# Binder side chains on a DOMON domain surface

Our target is a DOMON domain-containing protein from an unclassified Streptomyces.

Target sequence: MAVLLLTVAVVQTGTANASTRAPASFVEMTEKWSGTAVVRLWWNTSNGGIHAEYYDPGNTDHSVWVGIYDATTRQIITQSATYGPGPINTGEVFTAHSIFACGGGGRVPQFCTGNT

Starting binder: QRIINKGYFEVPVKSEDEIEEAKKEVAKELGVSVDDYFYVGVHRKDGELWALFIPNNPDLLPAQ

Modelled complex:
Amino acid sequence: MAVLLLTVAVVQTGTANASTRAPASFVEMTEKWSGTAVVRLWWNTSNGGIHAEYYDPGNTDHSVWVGIYDATTRQIITQSATYGPGPINTGEVFTAHSIFACGGGGRVPQFCTGNT
Amino acid sequence: QRIINKGYFEVPVKSEDEIEEAKKEVAKELGVSVDDYFYVGVHRKDGELWALFIPNNPDLLPAQ
Repeated sequence: MAVLLLTVAVVQTGTANASTRAPASFVEMTEKWSGTAVVRLWWNTSNGGIHAEYYDPGNTDHSVWVGIYDATTRQIITQSATYGPGPINTGEVFTAHSIFACGGGGRVPQFCTGNT
Repeated sequence: QRIINKGYFEVPVKSEDEIEEAKKEVAKELGVSVDDYFYVGVHRKDGELWALFIPNNPDLLPAQ
């Protein structure tokens, strides 16, 4: 499934738990591992939103963070952070642009997914 | 105790009032611009407040 046909007129940020009552169906677009840590991009098929997730079960004593970046401008669009290990999720973004996610925490340096 | 890694840093502070000064101190030590990182939040654990800073652009690395 080569799915990049999601059209969004305006880039927005929000949470994955917006006011909808229908069960969200998330499809994994891409992921990247660094040791025990993983950063993922998820596509919400119910509304077309995309969010990033970061989880590191090996990091229980430091923060973890994840951000979504525009692949063309390289600028951050949205982010989230929590005390490890997560998982932590960003809000949803709605964009036709290519994006990628980066994350890190504790002893894990920043690492990033590929572009969508 | 500080976390200084490729692409981000996390440092202890005594209060939220010290966040901007802590950012300046670490950025100066690393040779990076304070304007290229932003504060994403604090966590209180075991009596310490930890401030996390991440880059506006993932290509912003400490001087290499």

Everything I describe here is computed: the structures are models, and each verdict comes from a prediction model's interface score, with no assay behind it.

## Around Gln79 and the Tyr69 patch

The first mutant carries p.Phe38Gln + p.Val40Pro + p.Lys45Ala. It ranks higher than the starting binder and becomes the working design. In the start, the binder's Phe38 packs against the target's Ile76 and Gln79, Val40 also touches Gln79, and Lys45 lies on Tyr83. Now Gln38 hydrogen-bonds to Gln79, Pro40 packs on the target's Ala81, and Ala45 has no steady partner. A polar side chain plausibly suits Gln79, but the pose shifts and three mutations arrive together, so none can claim the gain.

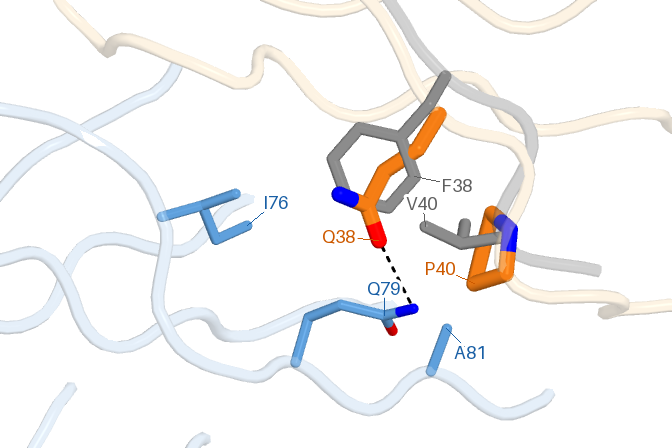
Binder mutations p.Phe38Gln and p.Val40Pro near the target's Ile76, Gln79 and Ala81, with old side chains in gray, new ones in orange and target residues in blue. Dashes in these pictures mark polar contacts in a single prediction; the text counts only contacts that most of the models share.

Next comes p.Pro58Asp. Its rank is essentially unchanged, so the working design stays as it was. The binder's Pro58 packs on the target's Tyr69, Arg74, Phe100 and Cys102, while its backbone hydrogen-bonds to Gln110. Asp58 keeps that backbone bond, gives up Cys102, and forms a salt bridge with Arg74. The new charge pairing may offset the lost nonpolar contact.

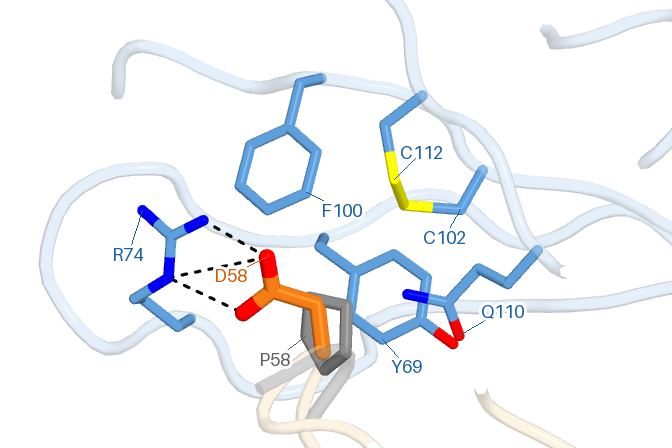
Binder mutation p.Pro58Asp beside the target's Tyr69, Arg74, Phe100, Cys102, Gln110 and Cys112.

Staying at that position, we meet p.Arg44Met + p.Leu52Ser + p.Pro58Lys. The modelled interface deteriorates badly, and the mutant is set aside. The binder's Arg44 had hydrogen-bonded to the backbone of the target's Asp61 and packed on Tyr83; Met44 hardly reaches Tyr83. Leu52 had covered the target's Trp65, which Ser52 leaves. Lys58 touches plenty of target surface, but places a positive charge close to Arg74 and loses the backbone bond to Gln110. Any of these losses could contribute, and the trial can't separate them.

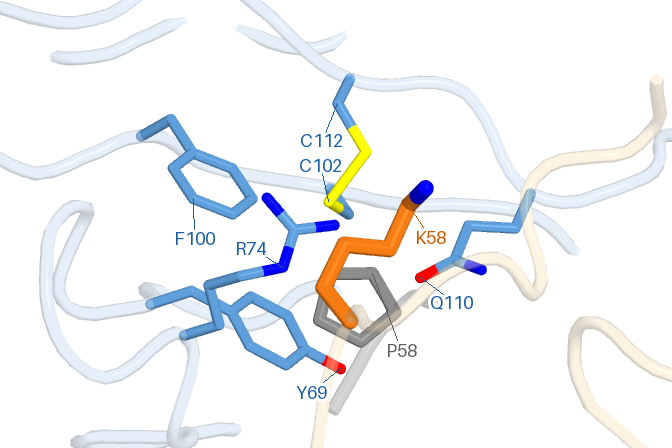
Binder mutation p.Pro58Lys beside the target's Tyr69, Arg74, Phe100, Cys102, Gln110 and Cys112.

## Ser63, Arg74 and the glycine loop

Now consider p.Glu10Gln + p.Gln38His + p.Asp59Asn. This mutant ranks lower, and the working design is retained. Gln10 gains a hydrogen bond to the target's Ser63, and His38 keeps the one to Gln79 while adding packing there. At position 59, Asp had a salt bridge with the target's Arg74; Asn keeps only a hydrogen bond and some packing. Losing that charge pairing is a reasonable suspect, though the pose also moves and the three mutations remain entangled.

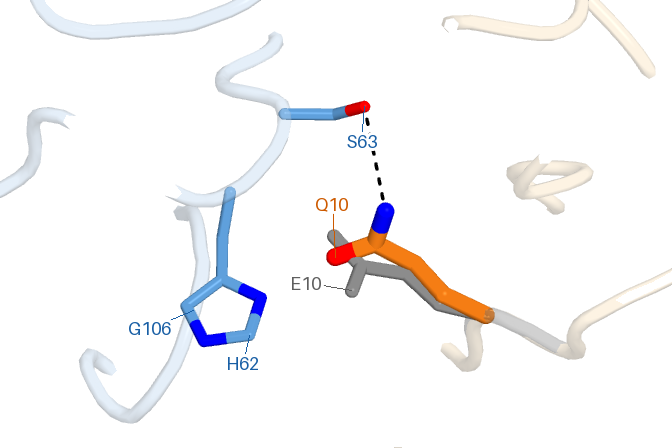
Binder mutation p.Glu10Gln beside the target's His62, Ser63 and Gly106.

The following mutant combines p.Glu10Lys + p.Pro58Ala + p.Ala63Pro. Predicted binding is much weaker, so nothing carries forward. Lys10 hydrogen-bonds to the backbone of the target's Ser63, where Glu10 had only fleeting contact. Ala58 still packs on the target's Tyr69, Arg74 and Phe100, but loses Cys102 and exchanges its backbone bond to Gln110 for one to Arg74's backbone. Pro63 has no steady contact. With the pose shifted and the binder's Lys6 also losing its bonds to the target, the blame stays shared.

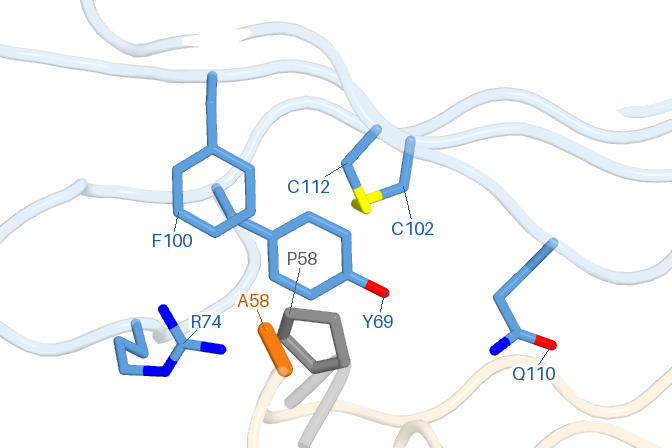
Binder mutation p.Pro58Ala beside the target's Tyr69, Arg74, Phe100, Cys102, Gln110 and Cys112.

A single mutation follows, p.Tyr8Phe. It comes out level with the working design, which therefore stands. The binder's Tyr8 packs on the target's Trp65, Gly104, Gly105, Pro109 and Gln110, and its side chain hydrogen-bonds to the backbones of Gly105, Gly106 and Val108. Phe8 gives up all three bonds but still packs along the loop and on Trp65. The aromatic ring seems to do much of the work here, with the hydroxyl less critical.

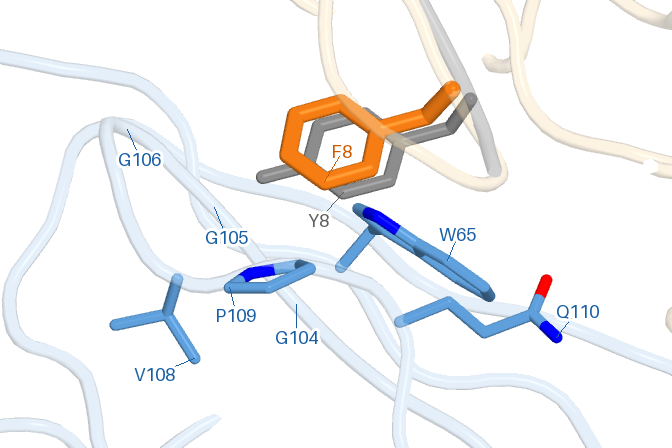
Binder mutation p.Tyr8Phe beside the target's Trp65, Gly104, Gly105, Gly106, Val108, Pro109 and Gln110.

## Trp65 and the binder's chain end

Turn to p.Leu52Asn. The mutant ranks lower, leaving the working design in place. Leu52 sits on a binder strand and packs on the target's Trp65. Asn52 drops that contact and hydrogen-bonds to Ser63 instead. A polar side chain is probably a poor replacement for a greasy one beside tryptophan, although the pose shifts too, and the binder's Arg44 loses its bond to Asp61's backbone.

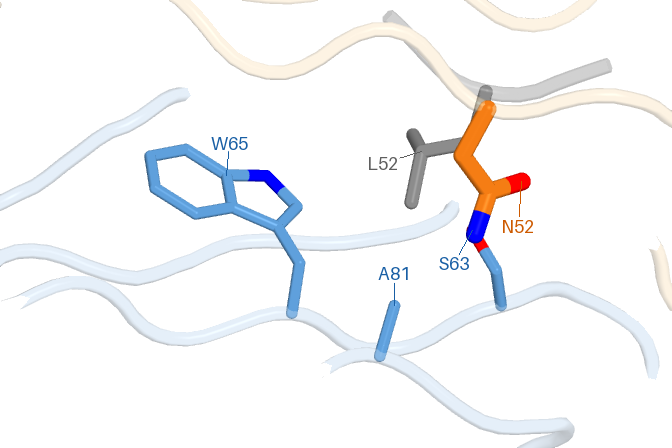
Binder mutation p.Leu52Asn beside the target's Ser63, Trp65 and Ala81.

Near the end of the binder chain we find p.Ala63Leu. This one ranks higher, and Leu63 joins the working design. The contacts give us very little to go on: Ala63 only grazes the target's Pro109 and Gln110, and so does Leu63. The larger side chain has more nonpolar surface, but nothing recorded at the interface shows it being used, so the improvement remains unexplained.

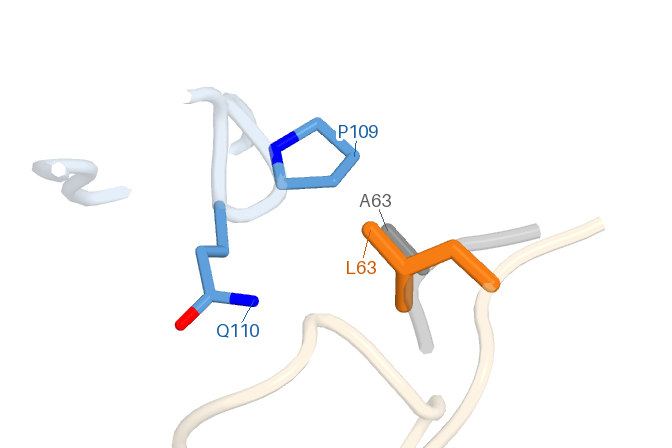
Binder mutation p.Ala63Leu beside the target's Pro109 and Gln110.

Back beside the tryptophan, we have p.Ile54Glu. The modelled interface deteriorates sharply, and Ile54 stays. Both side chains pack on the target's Trp65 and Gln79, so a simple list of neighbors would miss the difference. What changes is the character of the contact: Glu54 brings a negative charge to a spot that held a nonpolar side chain, and finds no salt bridge to compensate. That is the likeliest reason for the fall.

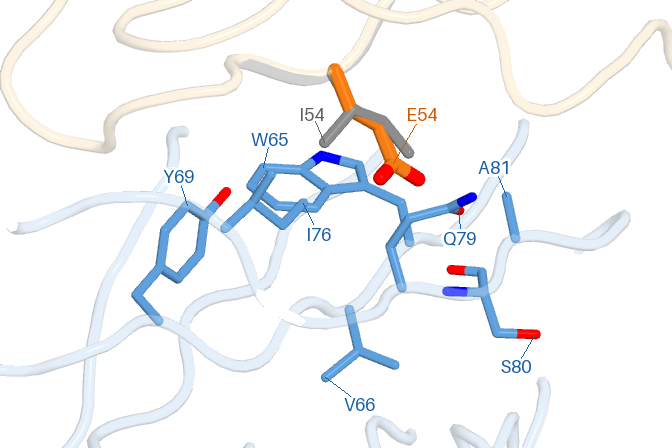
Binder mutation p.Ile54Glu beside the target's Trp65, Val66, Tyr69, Ile76, Gln79, Ser80 and Ala81.

## The glycine loop, Ala81 and Arg74

We return to position 8 with p.Tyr8Asp. Predicted binding is weaker, and the working design keeps its tyrosine. Asp8 hydrogen-bonds to the target's Trp65 and packs there, but loses every contact Tyr8 made with the loop from Gly104 to Gln110. Set beside the Phe8 mutant, which held its rank without the hydroxyl, this again points to the aromatic ring as the feature worth keeping.

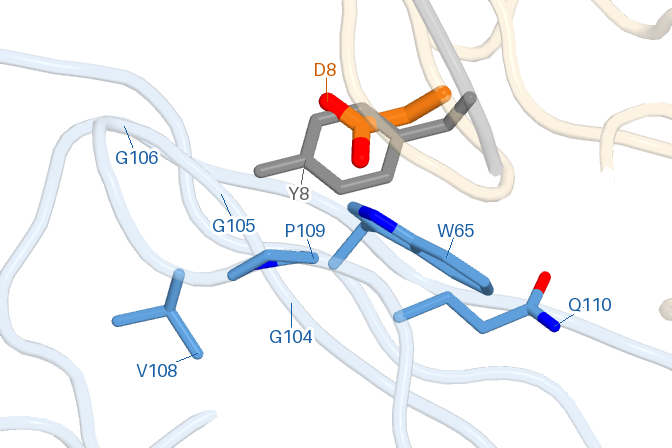
Binder mutation p.Tyr8Asp beside the target's Trp65, Gly104, Gly105, Gly106, Val108, Pro109 and Gln110.

On the binder's second strand, the mutation is p.Val42Asp. We see no real change in rank, so Val42 remains. Val42 has no steady target contact in the working design, whereas Asp42 packs on the target's Ala81. A charged residue gains little from a small nonpolar neighbor, which may be why the extra contact brings no predicted benefit.

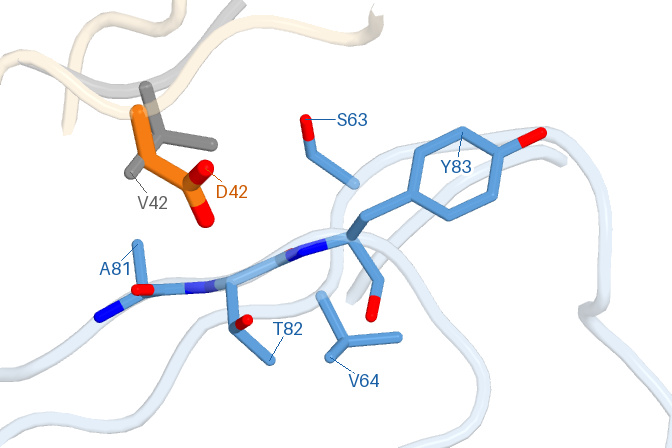
Binder mutation p.Val42Asp beside the target's Ser63, Val64, Ala81, Thr82 and Tyr83.

Then we have p.Asp59Ser, on its own. It is predicted to diminish binding, and Asp59 is kept. The salt bridge between the binder's Asp59 and the target's Arg74 disappears, because Ser59 has no charge and hardly meets the arginine. Elsewhere the binder's Glu10 picks up hydrogen bonds to Ser63 and its backbone, yet the rank still falls. Opposite charges facing each other seem to be worth preserving here.

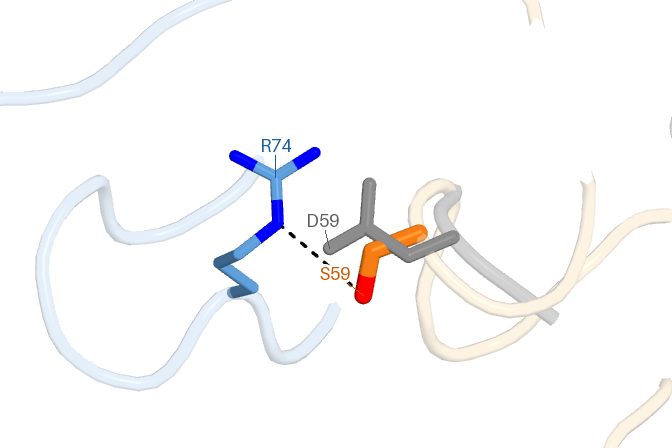
Binder mutation p.Asp59Ser beside the target's Arg74.

## The central strand and the Lys6 contact

Still on the second strand, we come to p.Gly41Phe. The modelled interface improves, and this mutant becomes the working design. Gly41 has no side chain to offer and no steady contact. Phe41 packs on the target's Ser63, Ala81, Thr82 and Tyr83, while the binder's Leu52 also gains packing on Ser63. A large aromatic ring probably helps by covering surface that glycine leaves open.

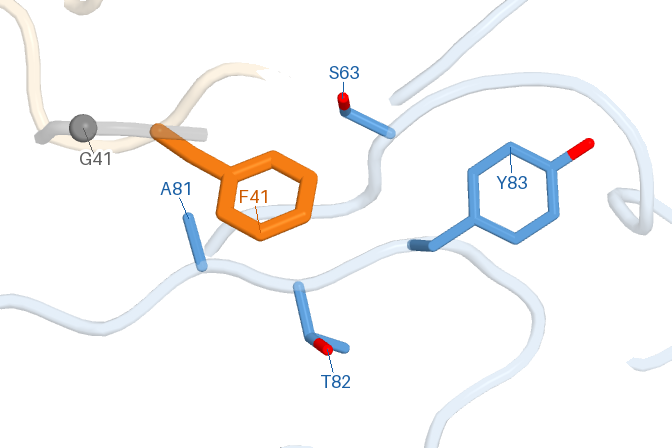
Binder mutation p.Gly41Phe beside the target's Ser63, Ala81, Thr82 and Tyr83.

With Phe41 in place, the next mutant has p.Lys6Leu. It ranks lower, so Lys6 stays. Position 6 itself offers no explanation: both residues pack on the target's Arg107 and Pro109, and both keep the backbone-to-backbone hydrogen bond with Gln110. The visible changes lie elsewhere. The binder's Phe41 loses its packing on Ser63 and Ala81, and Gln38 loses its hydrogen bond to Gln79. Those losses may matter, but why this mutation would cause them is unclear.

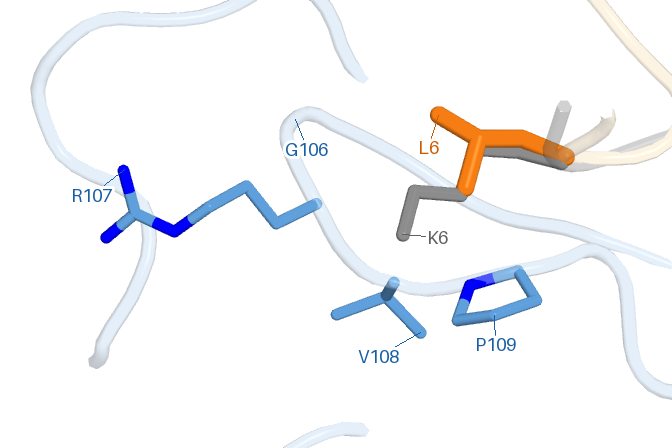
Binder mutation p.Lys6Leu beside the target's Gly106, Arg107, Val108 and Pro109.

Position 52 returns as p.Leu52Val. Predicted binding is weaker, and leucine is retained. Val52 still packs on the target's Ser63 and Trp65, so the named contacts are identical. Valine is smaller, though, and may cover less of that surface. Around it, the binder's Tyr8 loses its bond to Gly106's backbone and its packing on Val108, while Glu10 loses its side-chain bond to Ser63.

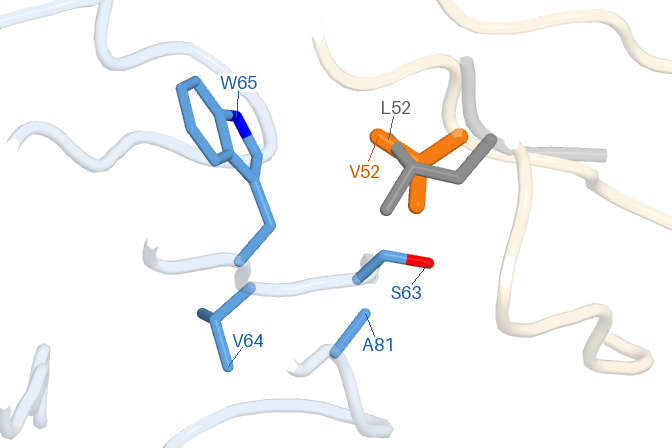
Binder mutation p.Leu52Val beside the target's Ser63, Val64, Trp65 and Ala81.

## Tyr69, Phe100 and the central strand again

Another triple mutant holds p.Lys6Glu + p.Glu10Gln + p.Pro58Arg. It ranks far lower, and the working design is untouched. Glu6 keeps the backbone bond to the target's Gln110 but loses packing on Arg107 and Pro109. Gln10 retains only the bond to Ser63's backbone. Arg58 leaves Tyr69 and Cys102, loses its own backbone bond to Gln110, and sits close to the like-charged Arg74. That repulsion is a plausible contributor, but the trial doesn't isolate it.

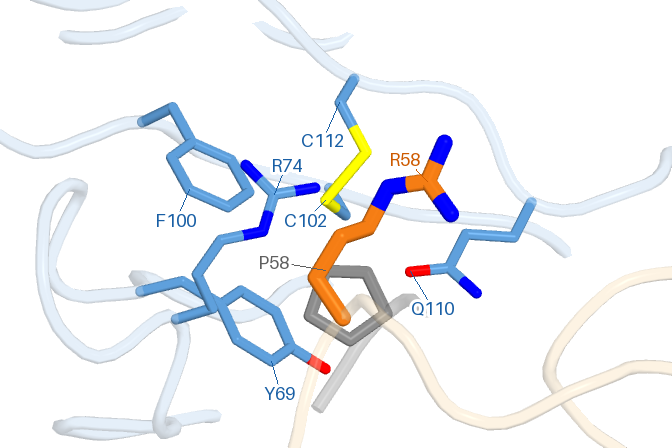
Binder mutation p.Pro58Arg beside the target's Tyr69, Arg74, Phe100, Cys102, Gln110 and Cys112.

Position 58 now changes alone, as p.Pro58Thr. The mutant ranks lower, and proline stays. Thr58 still packs on the target's Tyr69 and Phe100 and gains hydrogen bonds to Arg74, but loses Cys102 and the backbone bond to Gln110. Asp58 lost Cys102 as well and held its rank, with the Gln110 bond intact. That makes the missing Gln110 bond the more likely culprit.

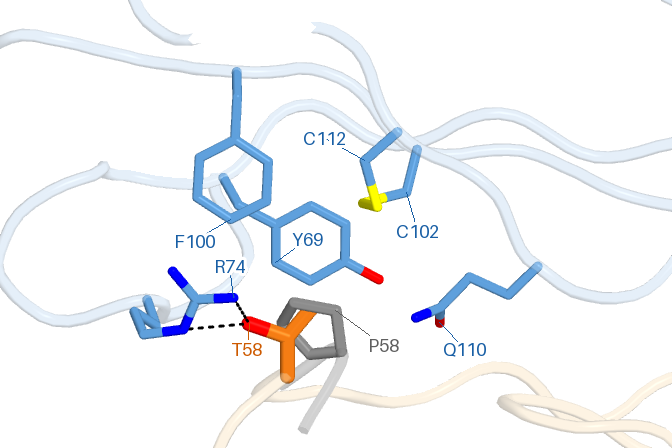
Binder mutation p.Pro58Thr beside the target's Tyr69, Arg74, Phe100, Cys102, Gln110 and Cys112.

On the central strand once more, the mutation is p.Phe41Ile. It is predicted to diminish binding, so Phe41 is kept. Ile41 is nonpolar too, but makes none of the steady contacts that Phe41 has with the target's Ser63, Ala81, Thr82 and Tyr83. The binder's His43 also loses its hydrogen bond to Ser63 and its packing on Tyr83. Greasiness alone seems insufficient; the size and aromatic ring of phenylalanine appear to count.

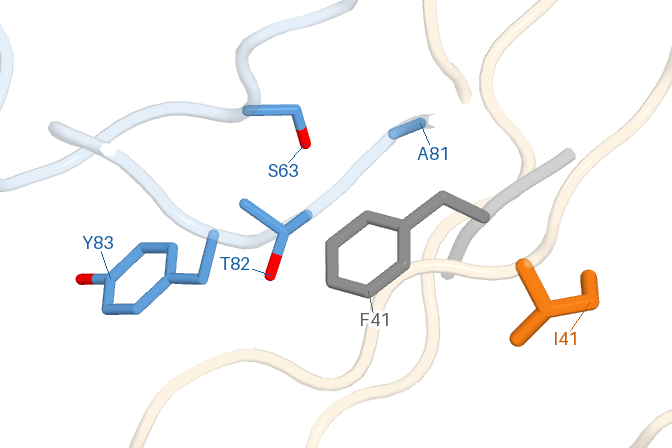
Binder mutation p.Phe41Ile beside the target's Ser63, Ala81, Thr82 and Tyr83.

## The whole interface

The best design overall is the mutant that introduced Phe41. It carries p.Phe38Gln + p.Val40Pro + p.Gly41Phe + p.Lys45Ala + p.Ala63Leu relative to the start, and ranks far higher than that start in the predictions.

Best design: QRIINKGYFEVPVKSEDEIEEAKKEVAKELGVSVDDYQYPFVHRADGELWALFIPNNPDLLPLQ

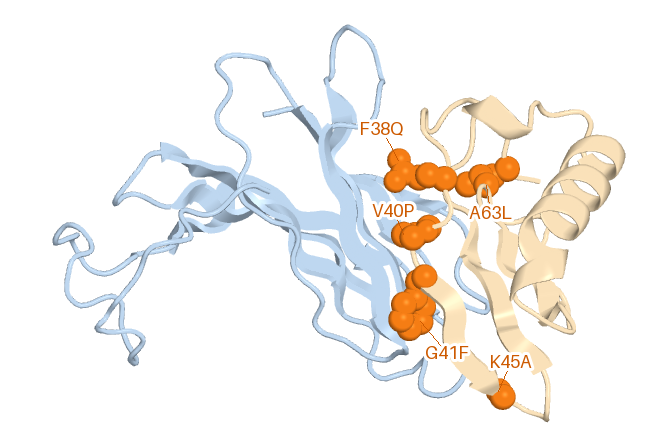
The whole final complex, with the target in pale blue, the binder in pale orange, and the side chains that differ from the start as orange spheres.

## What this target wants from a binder

The predictions favor a nonpolar and aromatic core, with charge placed at specific points on its edge. Facing the target's Trp65, they favor leucine at position 52 and isoleucine at 54. Asparagine and even valine rank lower at 52, and glutamate at 54 is heavily penalized. Along the glycine loop, position 8 wants an aromatic ring: tyrosine and phenylalanine rank alike, while aspartate falls. At position 41, phenylalanine outranks both glycine and isoleucine, consistent with a need for a broad side chain over Ser63, Ala81, Thr82 and Tyr83.

At the edge, Asp59 should keep its negative charge opposite Arg74. Position 58 favors proline or aspartate, the two residues that keep the backbone bond to Gln110. Threonine loses that bond and ranks lower; alanine, lysine and arginine lose it too, but only in mutants with other changes. Positive charge at 58 also sits near Arg74 and is best avoided, with the same reservation.

Other lessons are looser. Lysine is favored over leucine at position 6, though the local contacts don't say why. Leucine at 63 helps without an evident reason, and position 42 tolerates either valine or aspartate. Gln38, Pro40 and Ala45 arrived together, so their individual value is unknown, and changes at Glu10 and Arg44 were never tested alone. The broader lesson is to look past the number of neighbors: on this surface, a side chain can touch the same residues and still be predicted to bind less well.